# Shaping a minibinder to a prolyl isomerase

The binder covers a surface of strands and loops on a peptidyl-prolyl cis-trans isomerase from Gammaproteobacteria, where nonpolar side chains lie among exposed backbone groups and acidic residues. It has 85 residues, forming an N-terminal loop and three helices. The structures are modeled, so read every effect on binding as a prediction rather than a measurement.

Target sequence: MSGELSCVHEQARVYAHMTLMLDDGSVADSSRANGKPALIELGNESVSAALEQQLLGMKVGDKKTFKLAANDAFGESNPNLIQFMDIQNFPQDIDVSEGAVLAFEQPSGEPMPGIIREVQGHSVKVDFNHPLAGHTVTFEIEVLSIDNPPQTH

Starting binder: QFYLRPSSASLYLQEFLRKIKKIEGLSSAIFRRFIRKQGVAFKKFLREYSKEKDKKKKEKLRQEFYKKLEKLLEEVKEEVKEENQ

The predicted pose of the binder on its target:
């Protein structure tokens, strides 16, 4: 298995257990709870540059805990991702109340989540931000395996 | 800019929302934490589910998602017990 005897390089594929914690002490997500490692790909913008910098140089078996501010984690909350929709546009069998997490179709046909923040009359305030946007996130990462790309000159 | 329409896939979460809202002693803080965790889990599920073409694998993804939601519900119940003691 290539890459297990080396450290994380740029463009590596890293399999790790990853736990995300917020400042209130709550666990927002954990790969350990699912029993399946998370795959972290470096060099393709799937994760922030700050997260990539934390992973570079880590070895199999390393465990690291670090904190990233919102801009370096899942972004600040973007008010442009808050939309007001007419309640008549919602299927009748869906509970449209504060706190509901609903799926919404995109033009591509792939659904995406939105959180109902407020319902006033016929106006429904829907938040399409990442659920962790605006939060400082503490990452706990344990590297399980590393798949580095072949080096080129 | 998105042109978004509500989807019937939302029904996957509705039973759990009903169960959460029936919990006595549920504080706003615990409720908000649950919604956040559910949102994270649902976003991951939707991404994986939309990419999968095989019917058996799609059903396995759905069942795994439901198990995760059941675990989140149990966590909420424990948080409520701890807060009310």
């Amino acid at each position: 298995m290539s890459g297990e005897l080396s450290c994380v390089h740029e463009q590596a594929r890293v399999y790790a257990h990853m736990t995300l914690m917020l400042d209130d002490g709550s666990v927002a997500d954990s790969s350990r709870a699912n029993g399946k490692p998370a795959l972290i790909e470096l060099g393709n913008e799937s994760v922030s540059a700050a997260l990539e910098q934390q992973l570079l140089g880590m070895k199999v078996g390393d465990k690291k805990t670090f904190k990233l501010a919102a801009n370096d984690a899942f972004g600040e909350s973007n008010p442009n991702l808050i939309q007001f929709m007419d309640i008549q546009n919602f299927p009748q069998d869906i509970d449209v109340s504060e706190g509901a997490v609903l799926a919404f179709e995109q033009p591509s046909g792939e659904p995406m989540p939105g959180i109902i923040r407020e319902v006033q009359g016929h106006s429904v305030k829907v938040d399409f931000n990442h659920p962790l946007a605006g939060h400082t996130v503490t990452f706990e990462i344990e590297v399980l395996s590393i798949d580095n790309p072949p080096q080129t000159h | 800019q998105f042109y978004l329409r509500p989807s019937s896939a939302s029904l996957y979460l509705q039973e759990f929302l009903r169960k959460i809202k029936k919990i006595e002693g549920l504080s706003s803080a615990i409720f908000r934490r649950f919604i956040r965790k559910q949102g994270v889990a649902f976003k991951k599920f939707l991404r994986e589910y939309s990419k999968e073409k095989d019917k058996k694998k799609k059903e396995k993804l759905r069942q795994e998602f439901y198990k995760k939601l059941e675990k989140l519900l149990e966590e909420v119940k424990e948080e409520v017990k701890e807060e009310n003691q």

Each design is compared with the working design, the best so far. Replacements are always in the binder.

## F2Y and K43L

Loop residue F2 rests on target L81, and K43 in helix 2 on target P113 and H130. Predicted affinity goes up, and this becomes the working design. Y2 meets target Q83, Q106, M112 and F128, while L43 keeps P113. The broader loop contact may help, as may leucine's nonpolar fit against proline.

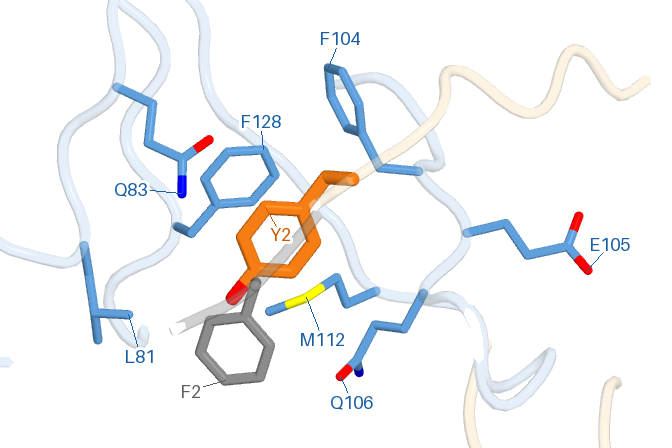
F2Y near target Q83, Q106, M112 and F128, with the old side chain gray, the new orange and target residues blue. The close-ups each come from a single predicted structure, whose polar contacts are dashed; the discussion ignores those that don't recur across predictions.

## R18L and F42R

R18 in helix 1 grazes target D95; F42 in helix 2 covers target V101, L102, A103 and P113. The pair greatly weakens predicted affinity. No reliable bound arrangement emerges. Putting arginine's charge on a nonpolar patch is a likely cause, though R18L may contribute.

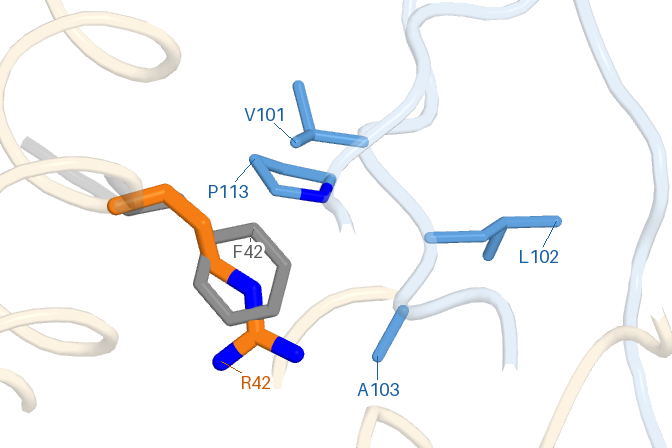
F42R with target V101, L102, A103 and P113.

## S50H

S50 in helix 2 touches target P111. Against the working design, computed affinity is higher, so H50 is carried forward. It touches the same proline, and its ring plausibly covers more of it than serine can.

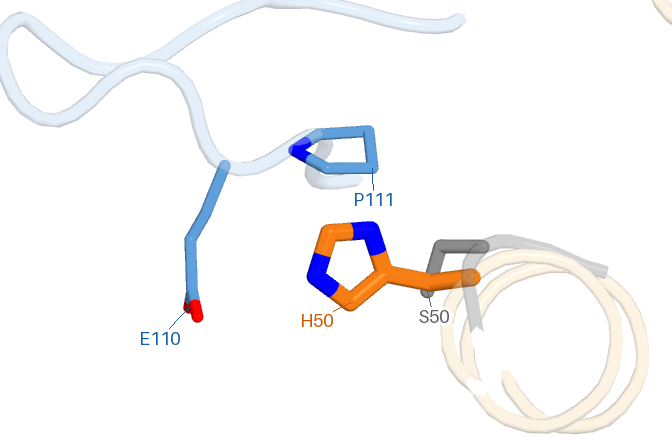
S50H beside target E110 and P111.

## Y2F and Q14E

Y2 lies against target Q83, F104, Q106, M112 and F128. Q14 in helix 1 contacts target I94 and hydrogen-bonds to the D95 backbone. The predicted verdict is sharply reduced binding. F2 finds no lasting contact, and E14 keeps the hydrogen bond but brings negative charge close to D95. Both lost packing and repulsion could matter.

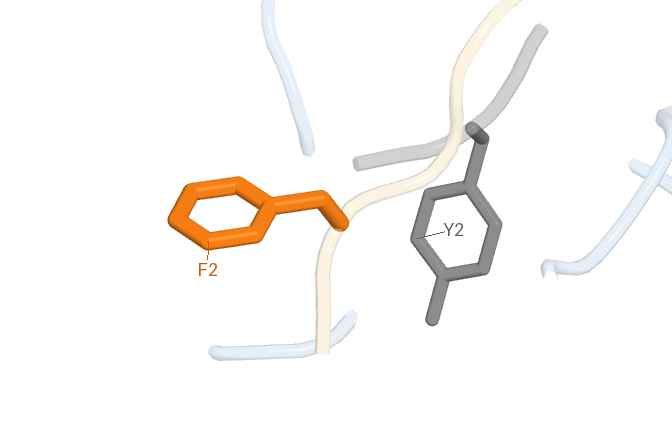
Y2F, with no target residue close enough to draw.

## F31V and L43F

In helix 2, F31 touches target E98, and L43 touches target P113 and H130. The model marks this as a much worse binder. V31 loses steady contact, F43 keeps both partners, and binder Y2 loses several. Valine may be too short, or phenylalanine too bulky.

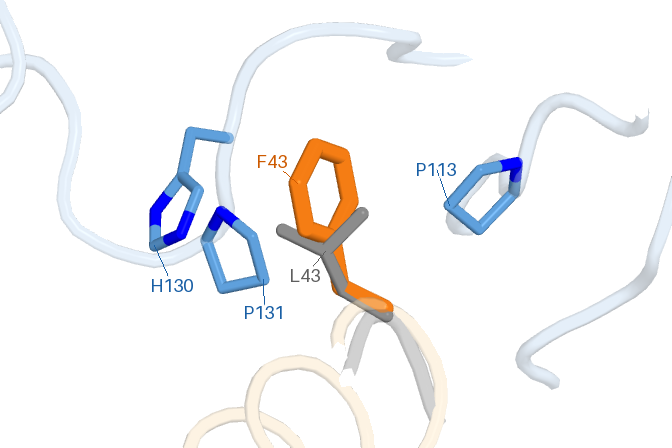
L43F with target P113, H130 and P131.

## L17H and F42L

L17 in helix 1 sits on target G99 and A100, and F42 on the V101–A103 stretch and P113. The expectation is that this pair strengthens binding, and both replacements join the working design. H17 hydrogen-bonds to the target V101 backbone, while L42 retains phenylalanine's partners. The gain could come from that bond, a better fit of leucine, or both.

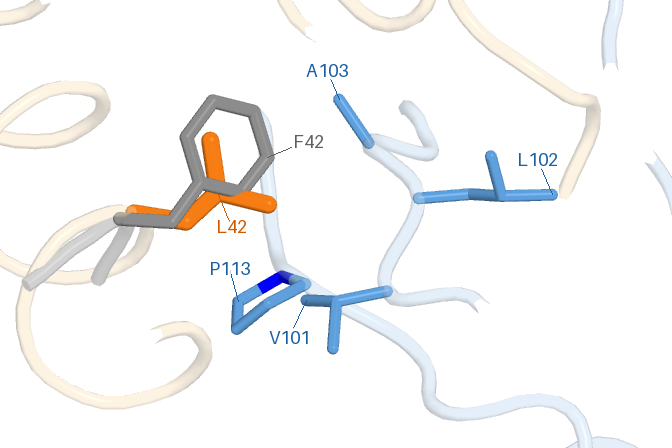
F42L against target V101, L102, A103 and P113.

## L11Y

L11 in helix 1 leans on target D93 and I94. Predicted affinity stays about flat, so L11 remains. Tyrosine keeps both contacts and hydrogen-bonds to D93, perhaps merely replacing a bond to water.

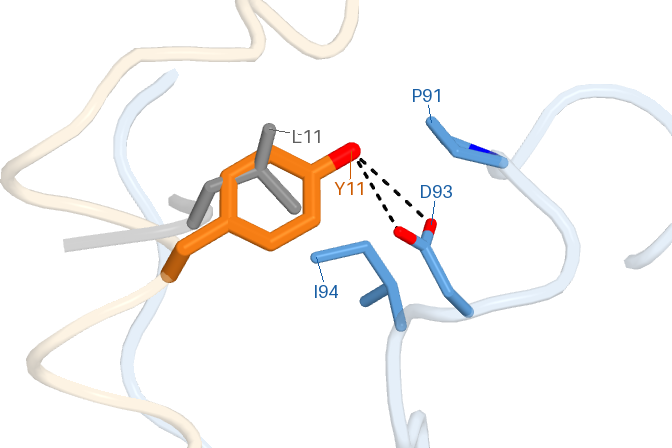
L11Y near target P91, D93 and I94.

## P6V and G39N

Loop residue P6 nestles against target M85, F90, P91 and F104; G39 in helix 2 skims target V101, P113 and P131. The pair weakens modeled affinity and is dropped. V6 loses M85, N39 presses on target V101, I115 and P131, and binder H17 loses its hydrogen bond. A polar side chain may crowd the nonpolar space that glycine leaves open.

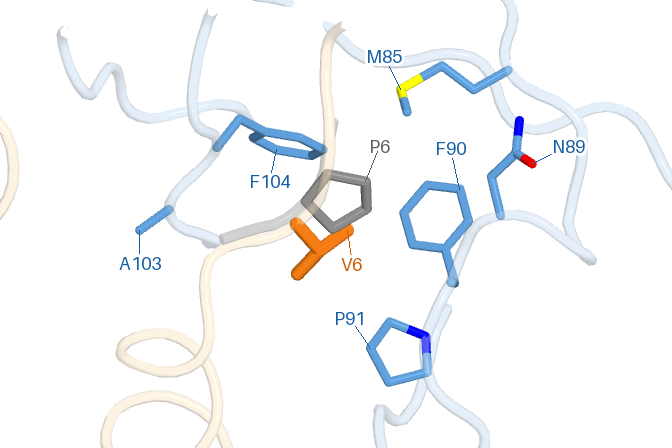
P6V with target M85, F90, P91 and F104.

## Y3K and P6V

Loop residue Y3 only brushes target N89 and E105–P107, while P6 occupies its nonpolar site. Computed affinity is similar to the working design's, and neither replacement is kept. K3 remains peripheral, and V6 again loses M85. Valine thus seems tolerable, pointing to G39N as the earlier problem, unless Y3K compensates here.

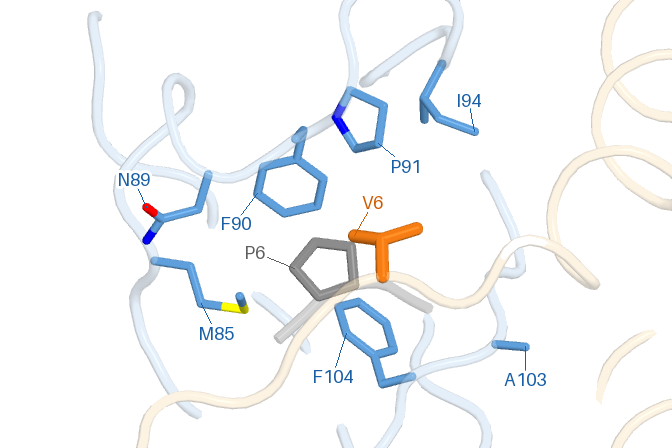
P6V among target M85, F90, P91, I94 and F104.

## R5Y and I35A

Loop residue R5 pairs backbones with target E105; I35 in helix 2 touches target G99 and I115. The verdict from the model is essentially unchanged binding, so both originals stay. Y5 pairs with target A103 instead and contacts A103–E105 and P111, while A35 loses I115. A gain and a loss may cancel.

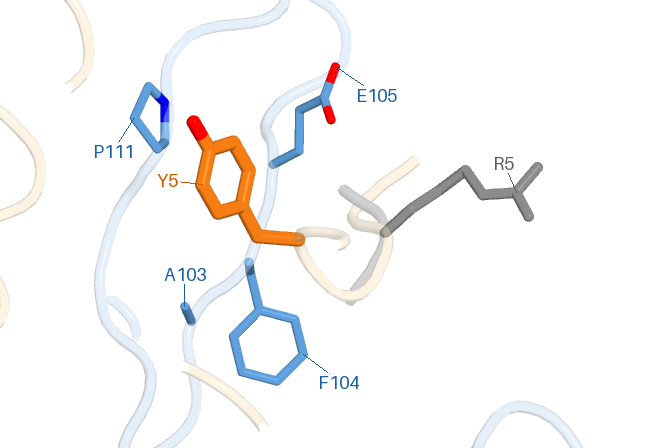
R5Y alongside target A103, F104, E105 and P111.

## K44Q and E64N

K44 in helix 2 forms a salt bridge with target D29, as E64 in helix 3 does with target K36. The prediction is a roughly neutral change, which is not adopted. Q44 hydrogen-bonds to D29, and N64 has no regular partner. These bridges seem to contribute little, perhaps because water competes for the charges.

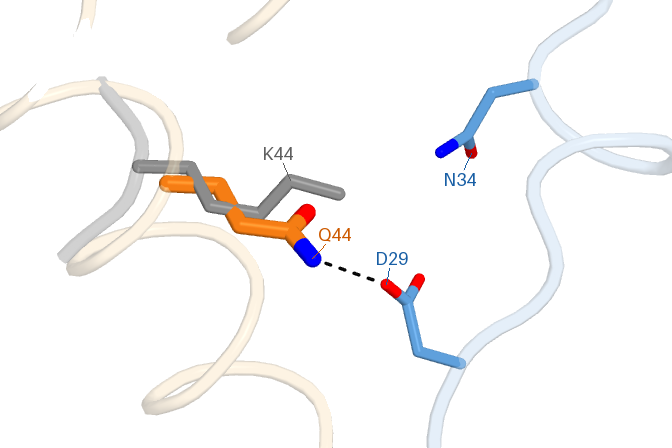
K44Q near target D29 and N34.

## Y3F and K44R

Y3 lightly touches the target around P107, and K44 pairs with target D29. These replacements are expected to leave binding about unchanged and are set aside. F3 rests on P107 and R44 preserves the salt bridge, consistent with conservative chemistry at both sites.

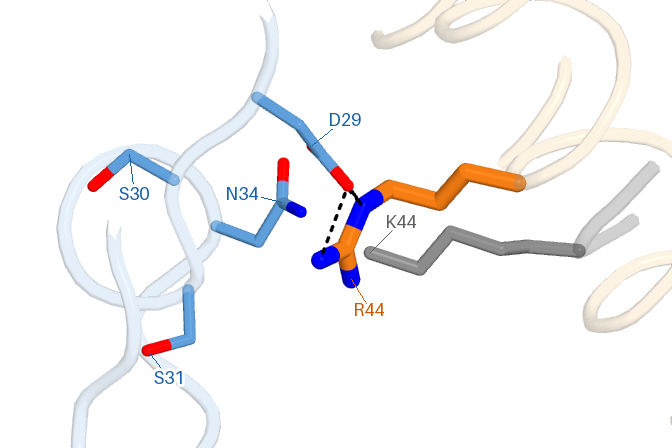
K44R with target D29, S30, S31 and N34.

## L4M

Loop residue L4 contacts target Q106, M112 and F128. Predicted affinity holds roughly level, so L4 stays. Methionine also reaches target F104 and E105, but its flexibility may offset the extra packing.

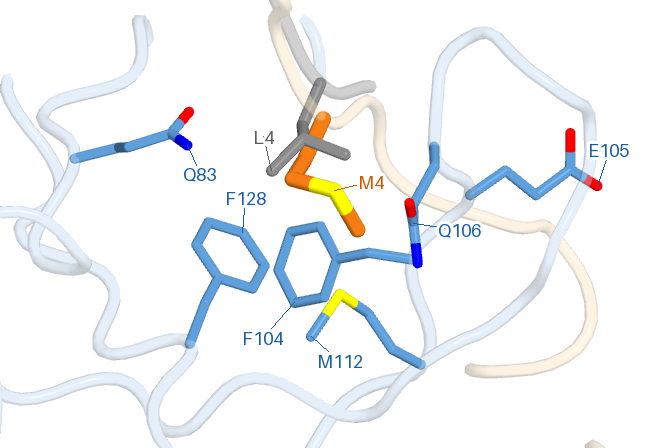
L4M among target F104, E105, Q106, M112 and F128.

## R5L and L43K

R5 makes its backbone bond to target E105, and L43 lies on target P113 and H130. Together the replacements severely weaken predicted affinity and are discarded. The model cannot place the binder with confidence. Restoring lysine may undo an earlier gain, but the starting binder docks with K43, so that alone is an incomplete explanation.

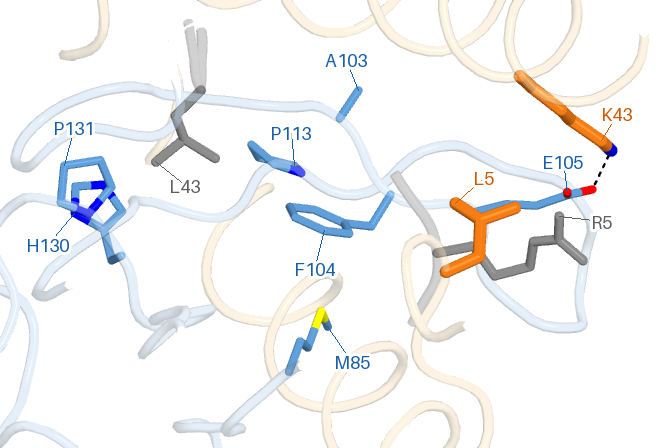
R5L and L43K with target F104, E105, P113 and H130.

## Y3W and L42D

Y3 sits at the margin near target P107; L42 covers target V101–A103 and P113. Modeled affinity is far lower than the working design's. W3 touches P107, but D42 keeps only V101, and binder H17 loses its backbone partner. Since position 3 tolerates other replacements, the short, charged aspartate is the likelier cause.

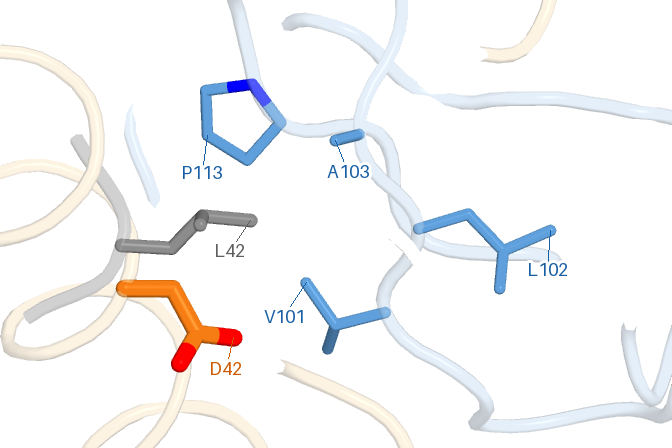
L42D facing target V101, L102, A103 and P113.

## Y2L and Q14V

Y2 now hydrogen-bonds to target Q106, while Q14 touches target I94 and bonds to the D95 backbone. The computed verdict is little change in binding, and the working design stands. L2 contacts target Q83 and F128, and V14 contacts I94 and D95. Packing may substitute for the lost hydrogen bonds.

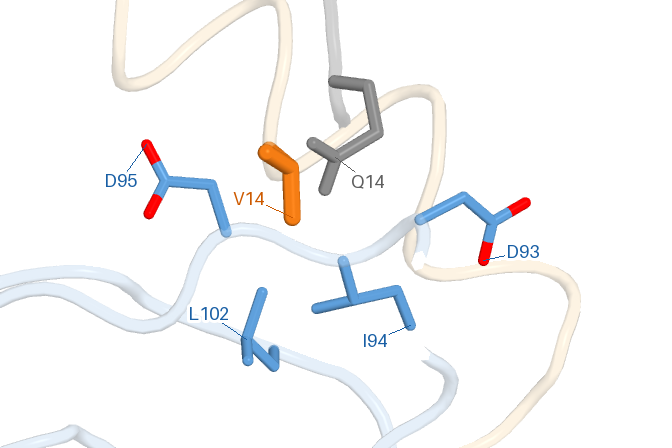
Q14V beside target D93, I94, D95 and L102.

## What this target wants

The best design carries F2Y, L17H, F42L, K43L and S50H. It is predicted to bind far better than the start, with a confidently modeled interface.

Final binder: QYYLRPSSASLYLQEFHRKIKKIEGLSSAIFRRFIRKQGVALLKFLREYHKEKDKKKKEKLRQEFYKKLEKLLEEVKEEVKEENQ

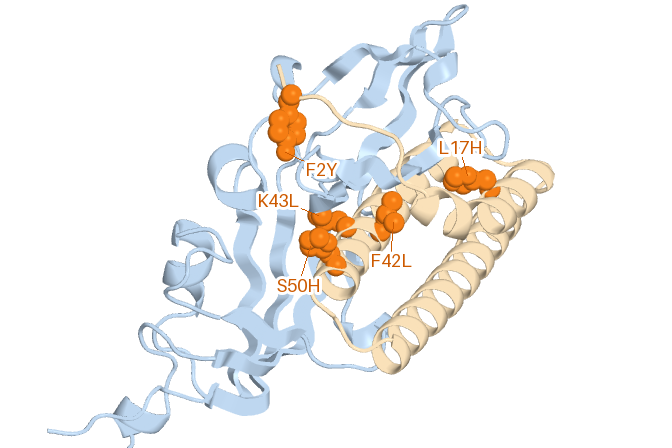
The final complex, with the target pale blue, the binder pale orange and side chains that differ from the start as orange spheres.

The predictions favor a nonpolar core, with binder L42, L43 and L46 around target P113 and the neighboring strand. In the binder's loop, L4 or M4 suits target M112 and F128, P6 covers F90 and F104, and positions 5 and 7 pair with the target backbone. Tyrosine or leucine appears workable at position 2.

Histidine suits binder position 17, bonding to the V101 backbone, and position 50, where it covers P111 and, in the final model, hydrogen-bonds to E110. S50H is the only improvement isolated to one replacement. Positions 3, 11, 44 and 64 appear permissive.

The predictions argue most consistently against charge at binder position 42. They also caution against Y2F with Q14E, F31V with L43F, R5L with L43K, and probably asparagine at 39, although these paired replacements leave individual blame uncertain.